Side-chain chemistry at the surface of a DUF4325 domain

A binding site built largely from loops and the ends of helices poses a chemical problem. Greasy side chains lie beside polar ones and exposed backbone, and a partner has to cover the first without leaving the others short of hydrogen bonds. Here the target was a DUF4325 domain-containing protein from Gammaproteobacteria, and the partner was an 83-residue minibinder. Every structure and every effect on binding came from computation rather than measurement.

Target sequence: MLKIKAFDLVGKNAISMQSGTKLNDAISTALLKGEVVEIDFSGVSLYASPFFNASVGILLKDISIDDLLERMKIINCNDIGISLLNTVIQNAISYYSGQNNITDTLNKHEG

Starting binder: SKKYSKKERKKLKKEIKKIVKKIKKEAKKNGGTGVLSKIDEDDEEFDEIIDVLVDAYIYEYGDNEELGIQFIRDFAEQQAYNQ

The predicted pose of the binder on its target:
Amino acid sequence: MLKIKAFDLVGKNAISMQSGTKLNDAISTALLKGEVVEIDFSGVSLYASPFFNASVGILLKDISIDDLLERMKIINCNDIGISLLNTVIQNAISYYSGQNNITDTLNKHEG
Amino acid sequence: SKKYSKKERKKLKKEIKKIVKKIKKEAKKNGGTGVLSKIDEDDEEFDEIIDVLVDAYIYEYGDNEELGIQFIRDFAEQQAYNQ
């Protein structure tokens, strides 16, 4: 199990896409290989959707939701952070499922 | 994406800081207890938050002022009113 301290990568403010990319760079390879990753948000105070879109949402392009939820463990994230993360995940599921399934299916039926 | 000169960035930072301070003030009047409301505006931490917001604004919304301002307002309201 890989253990990551988000504070060491991003500091107090998990707000920007750039900070999100730093976290993604630290976790993505392990998650893609099927490893469990624990992300500890102790010390992180402020959150915004661009951070979670870049750190986690983008993973749903290449990892199923069931696998992501099994492999990614979040601890010490405050209520605003958890709420934003859940929203980002739900939006990413809709975006990548619609992009991959519906668009490809329609193209095949029309072609 | 639109590039911002150093002068344009300073101007944008002043505008963003003004918006955030206004929302912090309204949140305090209305009993808001969020993390942003607890940060002293003279503290270095507040300036760091503003810089991060400016960078996010420019990168994500630099071509669309309306969406950029809405992002700033949404952030400030969420973080000033709620824990």

The binder met the target mainly through its second and third helices. Each new design was made from, and compared with, the best so far, called the working design.

Applied to the working design, I49R was predicted to disfavor binding strongly. Ile49, on the binder's second helix, had packed against the target's Leu46, and with arginine the model found no reliable binding arrangement. A charged group was probably a poor neighbor for leucine. The change was dropped.

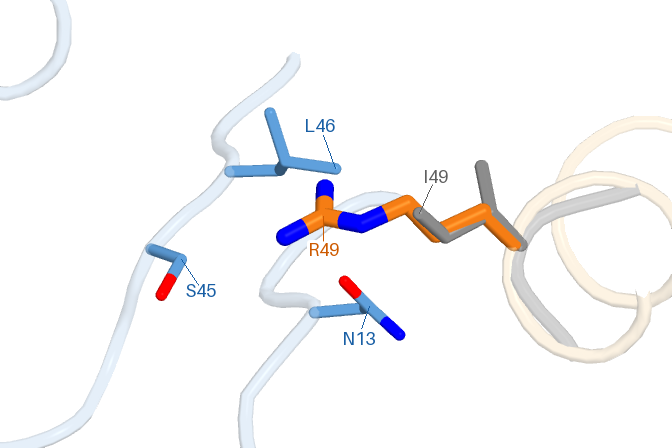
I49R laid onto the earlier pose, with the old side chain gray, the new one orange and target Asn13, Ser45 and Leu46 blue. These views use one predicted model apiece and draw its polar contacts as dashes; some don't hold up in repeat predictions, and the text doesn't count them.

Carrying L36F, I49R and Y59M, the binder was expected to bind worse than the working design. Its loop residue Leu36 had only grazed target Leu46, while its Tyr59 had rested on target Met17. The complex was again uncertain, so the contacts could not explain why the loss was smaller than with I49R alone. None was kept.

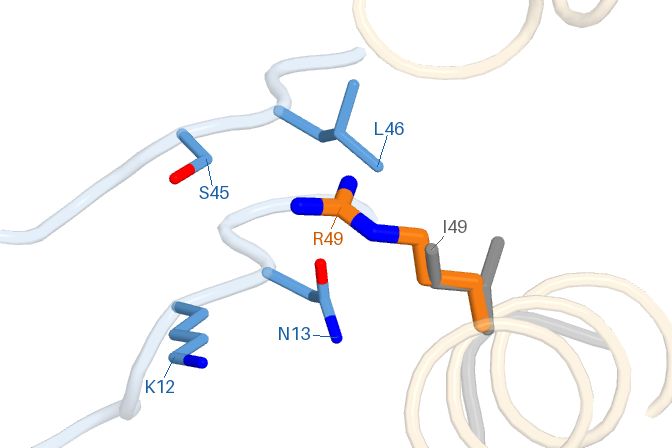
I49R overlaid on the earlier pose near target Lys12, Asn13, Ser45 and Leu46.

The F75V variant looked like a worse binder in the model and was discarded. Phe75, on the binder's third helix, had spanned target Ile15, Leu46 and Ala48. The variant could not be placed with confidence, but valine was presumably too short to bridge all three.

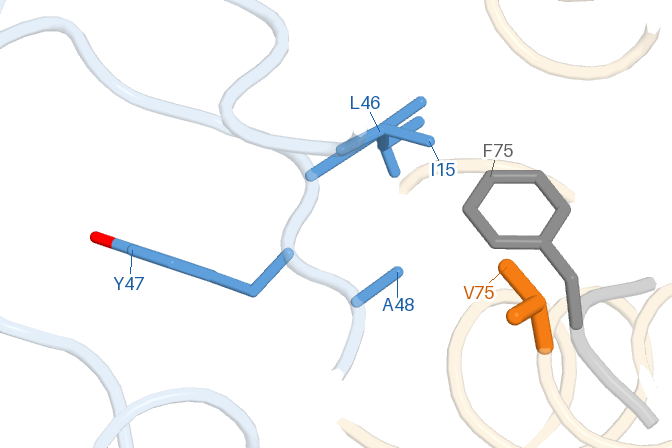
F75V beside target Ile15, Leu46, Tyr47 and Ala48.

When V35T, E45Y, V52P and Q83F were introduced, predicted binding held about steady. The binder's Thr35 and Pro52 preserved the packing on target Leu46 and Ile15, respectively, and its residue 83 stayed marginal. Its Tyr45 traded a salt bridge to target Lys12 for packing on Lys12 and Asn13 and a hydrogen bond to Asn13. Gains and losses may have canceled, and the working design stayed as it was.

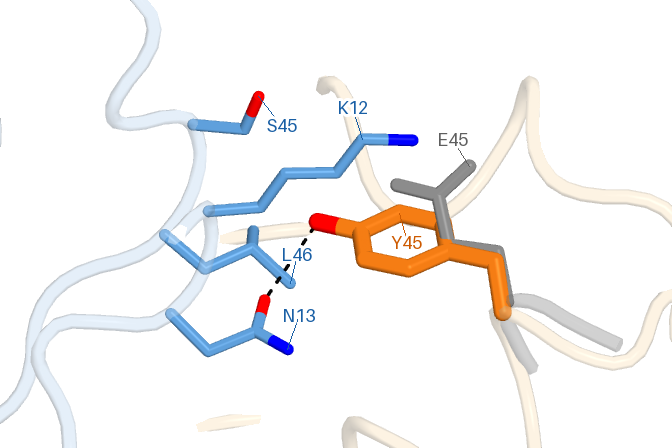
E45Y with target Lys12, Asn13, Ser45 and Leu46.

Predicted affinity for the variant with I49L, F71I and F75Y went down sharply. These changes altered the binder's contact with target Leu46 and both of its interface phenylalanines, including Phe71, which had lain against target Pro50. No dependable complex emerged. Swaps that look conservative still alter shape and polarity, though no single one could be blamed. All were dropped.

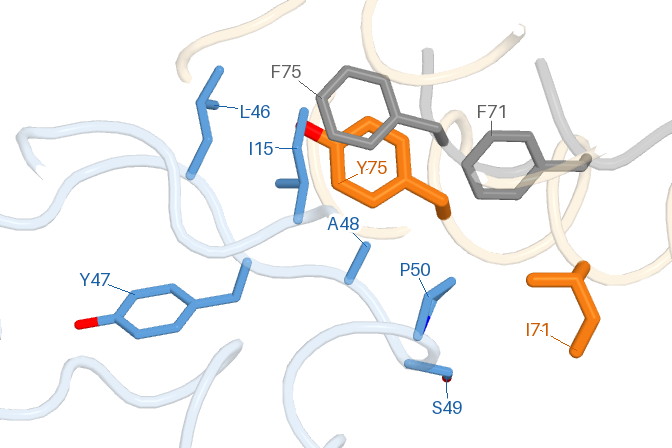
F75Y and F71I near target Ile15, Leu46, Ala48 and Pro50.

In this model, E45S, L53I, E60Q and F71I appeared to leave the binder much worse at binding. The set removed the charge that paired with target Lys12 and the ring on target Pro50, and altered side chains near target Ile15 and Met17. With no trustworthy pose to separate the effects, the cause stayed open, and the set was discarded.

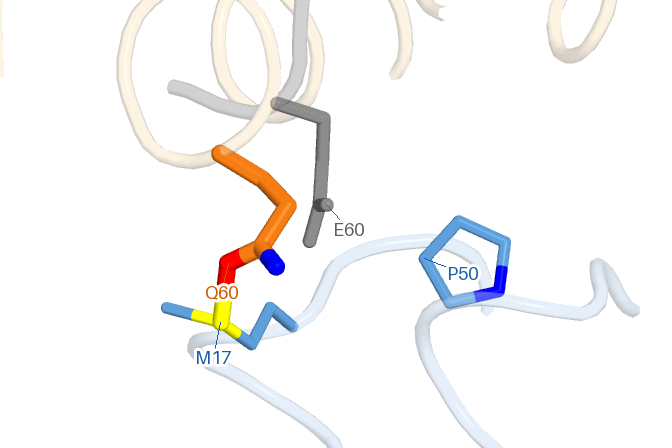
E60Q beside target Met17 and Pro50.

Applied together, I49Y, E60P and F75Y were predicted to disfavor binding heavily. The original side chains had touched target Leu46, Met17, Ile15 and Ala48, but the new complex was unresolved. Proline can disrupt a helix, and each tyrosine brought a hydroxyl to a greasy contact, so several explanations were plausible. None was retained.

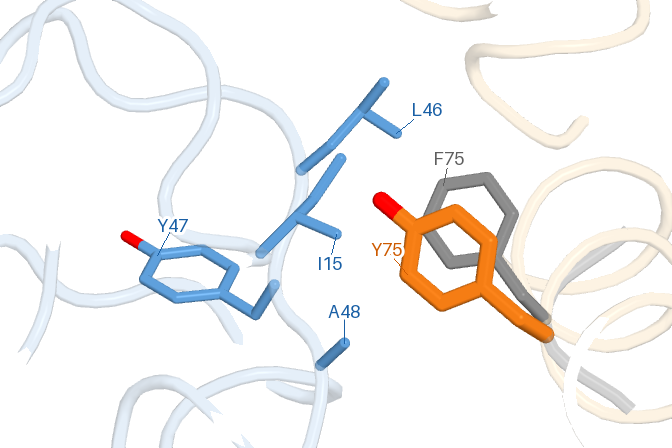
F75Y superimposed on the earlier pose by target Ile15, Leu46, Tyr47 and Ala48.

Carrying E45R, E60S and Q79H, the binder was expected to bind far better. On its third helix, His79 kept glutamine's packing on target Leu46 and Ile80 and its hydrogen bond to the backbone of target Tyr47, and added packing on Tyr47. A flat ring that can also hydrogen-bond plausibly suited this mixed surface. The binder's Ser60 largely withdrew from target Met17, while its Arg45 replaced the salt bridge with a like charge near target Lys12. No change could be credited alone, and all three entered the working design.

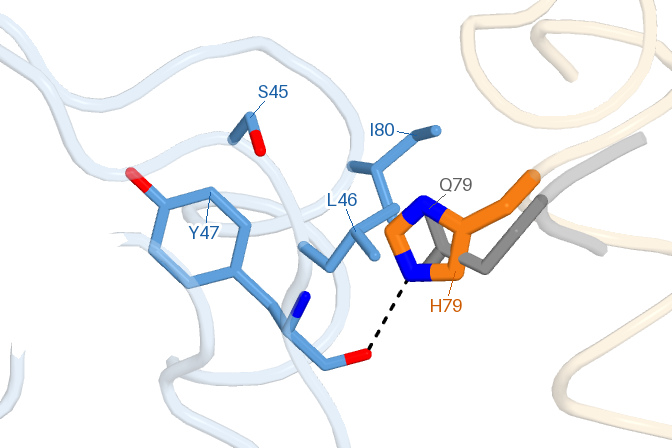
Q79H among target Ser45, Leu46, Tyr47 and Ile80.

On this new background, the F75V variant looked like a far worse binder in the model. The binder's Phe75 had packed on target Ile15 and Leu46, whereas valine only skimmed target Tyr47 and Ala48. New contacts elsewhere did not compensate, which supported the idea that reach mattered here. Phenylalanine stayed.

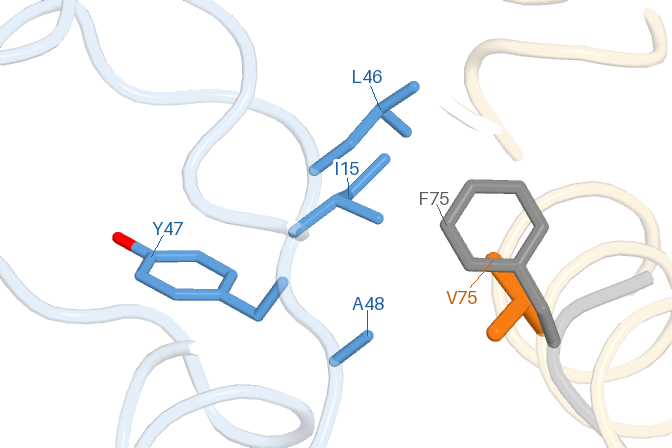
F75V facing target Ile15, Leu46, Tyr47 and Ala48.

When F71Y was introduced, predicted binding declined steeply. The binder's Phe71 had been packing on target Ala48 and Pro50, and tyrosine gave no convincing pose. The only addition was a hydroxyl, which may have lacked room or a hydrogen-bond partner. It was rejected.

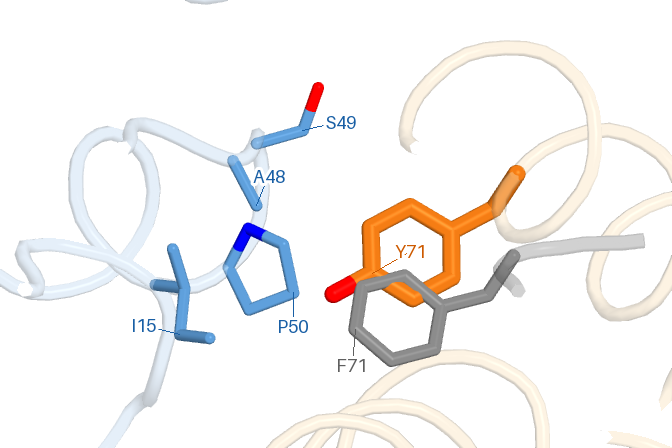
F71Y near target Ile15, Ala48, Ser49 and Pro50.

Predicted affinity for the F71A variant went down a long way. Alanine made no consistent contact where the ring had covered target Ala48 and Pro50, suggesting that a methyl group could not fill the space. It was not kept.

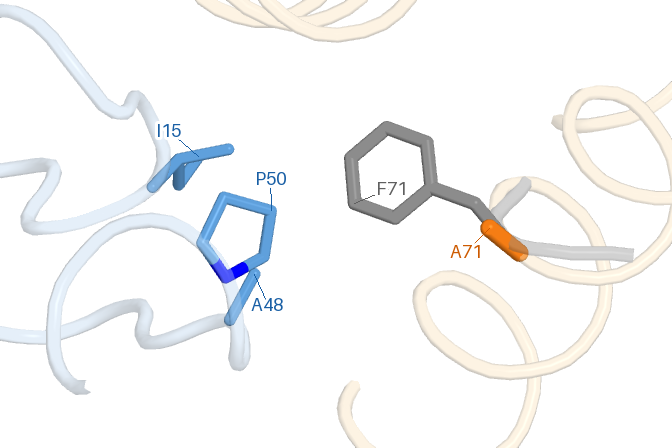
F71A opposite target Ile15, Ala48 and Pro50.

In this model, A56G appeared to leave the binder far worse at binding. Ala56, on the binder's second helix, had packed on target Ser16, and glycine lost that contact. Glycine also tends to loosen helices, so both packing and rigidity may have suffered. Alanine remained.

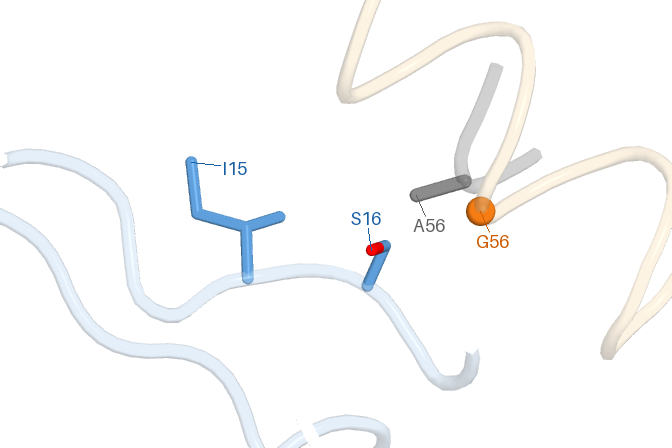
A56G next to target Ile15 and Ser16.

Applied to the working design, V35M, F71E and H79I were predicted to disfavor binding strongly. The variant could not be positioned reliably. It lengthened a side chain beside target Leu46, put a charge where the ring had met target Ala48 and Pro50, and removed the group that hydrogen-bonded to target Tyr47. Any of these could have hurt, and all were dropped.

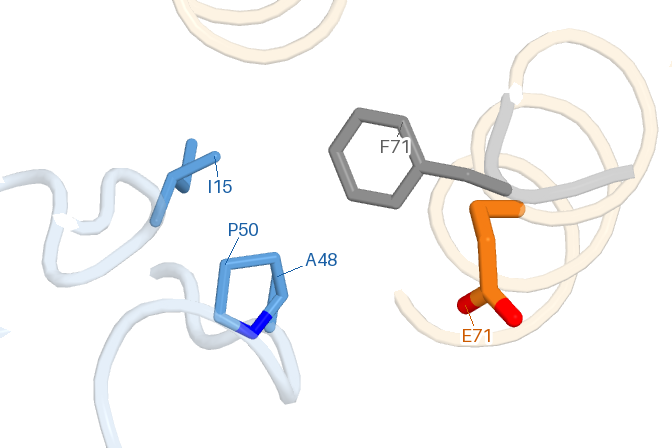
F71E laid over the earlier pose with target Ile15, Ala48 and Pro50.

Carrying F71L, the binder was expected to bind far worse. Leucine still reached target Pro50 but lost Ala48. Together with the tyrosine and alanine results, this suggested that the position needed the breadth of a plain phenyl ring, and that greasiness alone was insufficient. Phe71 stayed in the binder.

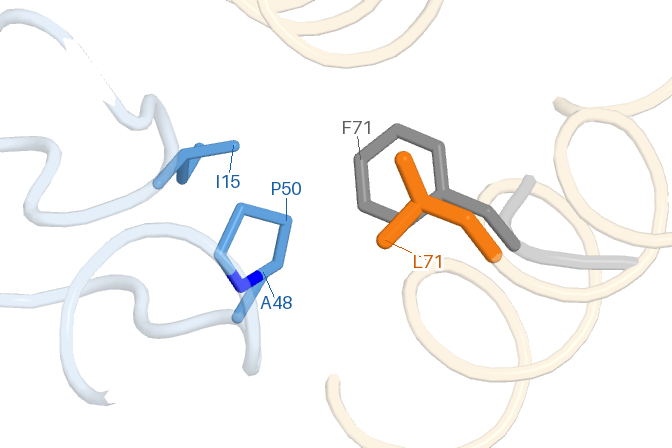
F71L alongside target Ile15, Ala48 and Pro50.

The variant with K3H, I49V, Y59N and H79N looked like a worse binder in the model. The binder's residue 3 made no lasting contact, its Val49 still packed on target Leu46, and its Asn59 added a hydrogen bond to target Gln18. Its Asn79 held the backbone hydrogen bond but lost packing on target Tyr47 and Ile80, a plausible though unisolated cause. The set was discarded.

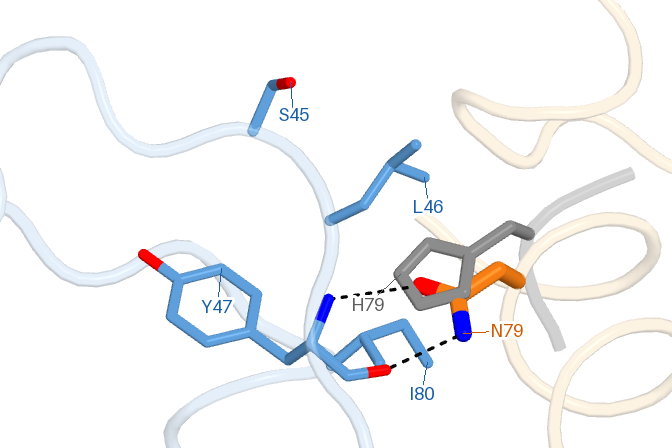
H79N with target Ser45, Leu46, Tyr47 and Ile80.

When F75L was introduced, predicted binding declined greatly. The ring had joined target Ile15 and Leu46, and leucine yielded no credible complex. Like valine, it probably offered too little surface for that span, and it was rejected.

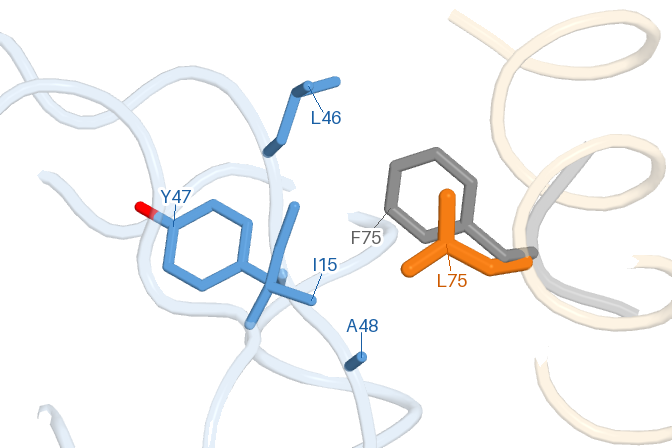
F75L by target Ile15, Leu46, Tyr47 and Ala48.

Predicted affinity for the variant with Y61A, F75L and N82E went down markedly. The binder's Tyr61 had packed on target Pro50, and its Asn82 had just brushed target Ile80. The new pose was uncertain, and since F75L alone had caused a large loss, little could be learned about the other two. None was carried forward.

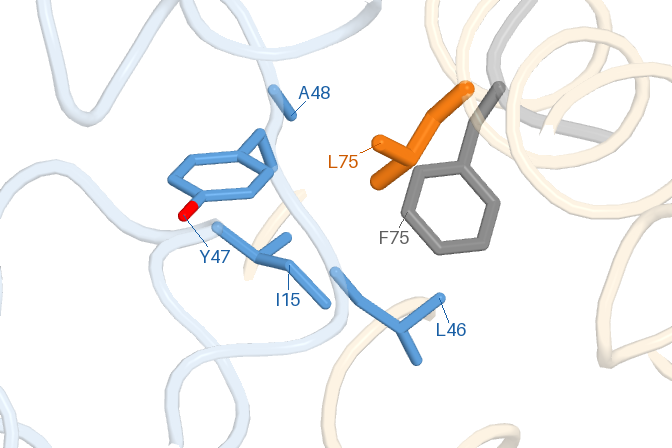
F75L overlaid on the earlier pose near target Ile15, Leu46, Tyr47 and Ala48.

In this model, V52E appeared to leave the binder much better at binding. Valine, on the second helix, had simply packed on target Ile15. Glutamate kept that contact, added packing on target Asn13 and Ser16, and hydrogen-bonded to the backbone of Ile15 and Ser16 and to the side chains of Ser16 and Ser19. Its carbon stem apparently did valine's job while its carboxylate satisfied a cluster of polar groups. The binder also gained packing on target Pro50 and Ile80, and V52E joined the working design.

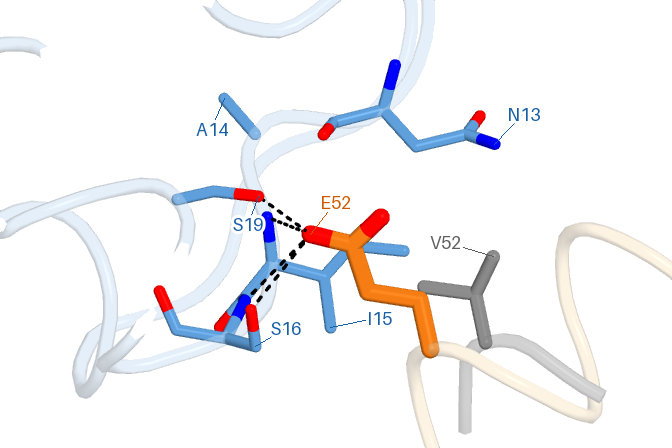
V52E among target Asn13, Ala14, Ile15, Ser16 and Ser19.

Applied together, R45E, I49V, Y81F and N82H were predicted to favor binding. The binder's Arg45 had hydrogen-bonded to target Asn13 and Ser45 but sat near the like charge of target Lys12, and glutamate restored the salt bridge. The binder's Val49 maintained packing on target Leu46, its residues 81 and 82 had little or no contact, and its Glu52 lost some packing. Charge pairing was the likeliest benefit, though it was not isolated. All four were kept.

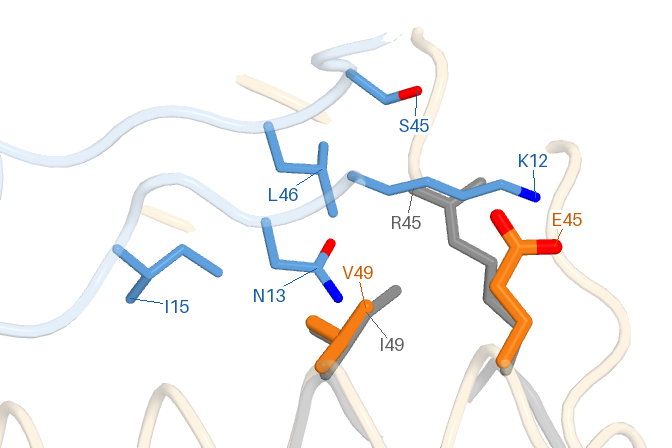
R45E and I49V beside target Lys12, Asn13, Ile15, Ser45 and Leu46.

This was the best design overall, with a confidently modeled interface and far better predicted binding than the start. It retained I49V, V52E, E60S, Q79H, Y81F and N82H.

Final binder: SKKYSKKERKKLKKEIKKIVKKIKKEAKKNGGTGVLSKIDEDDEEFDEVIDELVDAYIYSYGDNEELGIQFIRDFAEQHAFHQ

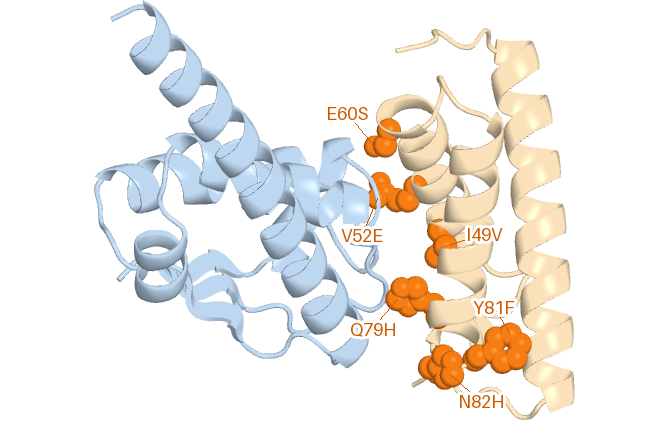
The final complex, with the target pale blue, the binder pale orange and side chains that differ from the start as orange spheres.

The predictions favored a nonpolar center carried by two binder phenylalanines, Phe71 on target Ala48 and Pro50, and Phe75 on target Ile15, Leu46 and Ala48. Around it they favored a branched hydrophobic side chain at binder position 49 against target Leu46, and alanine at binder position 56 against target Ser16. The clearest polar preference was the binder's Glu52, bonded to target Ser16 and Ser19. With less certainty, because they came in groups of changes, the predictions favored the binder's His79 at the backbone of target Tyr47 and its Glu45 opposite target Lys12. They argued against shrinking either phenylalanine, and against tyrosine at binder position 71, arginine at 49 and glycine at 56.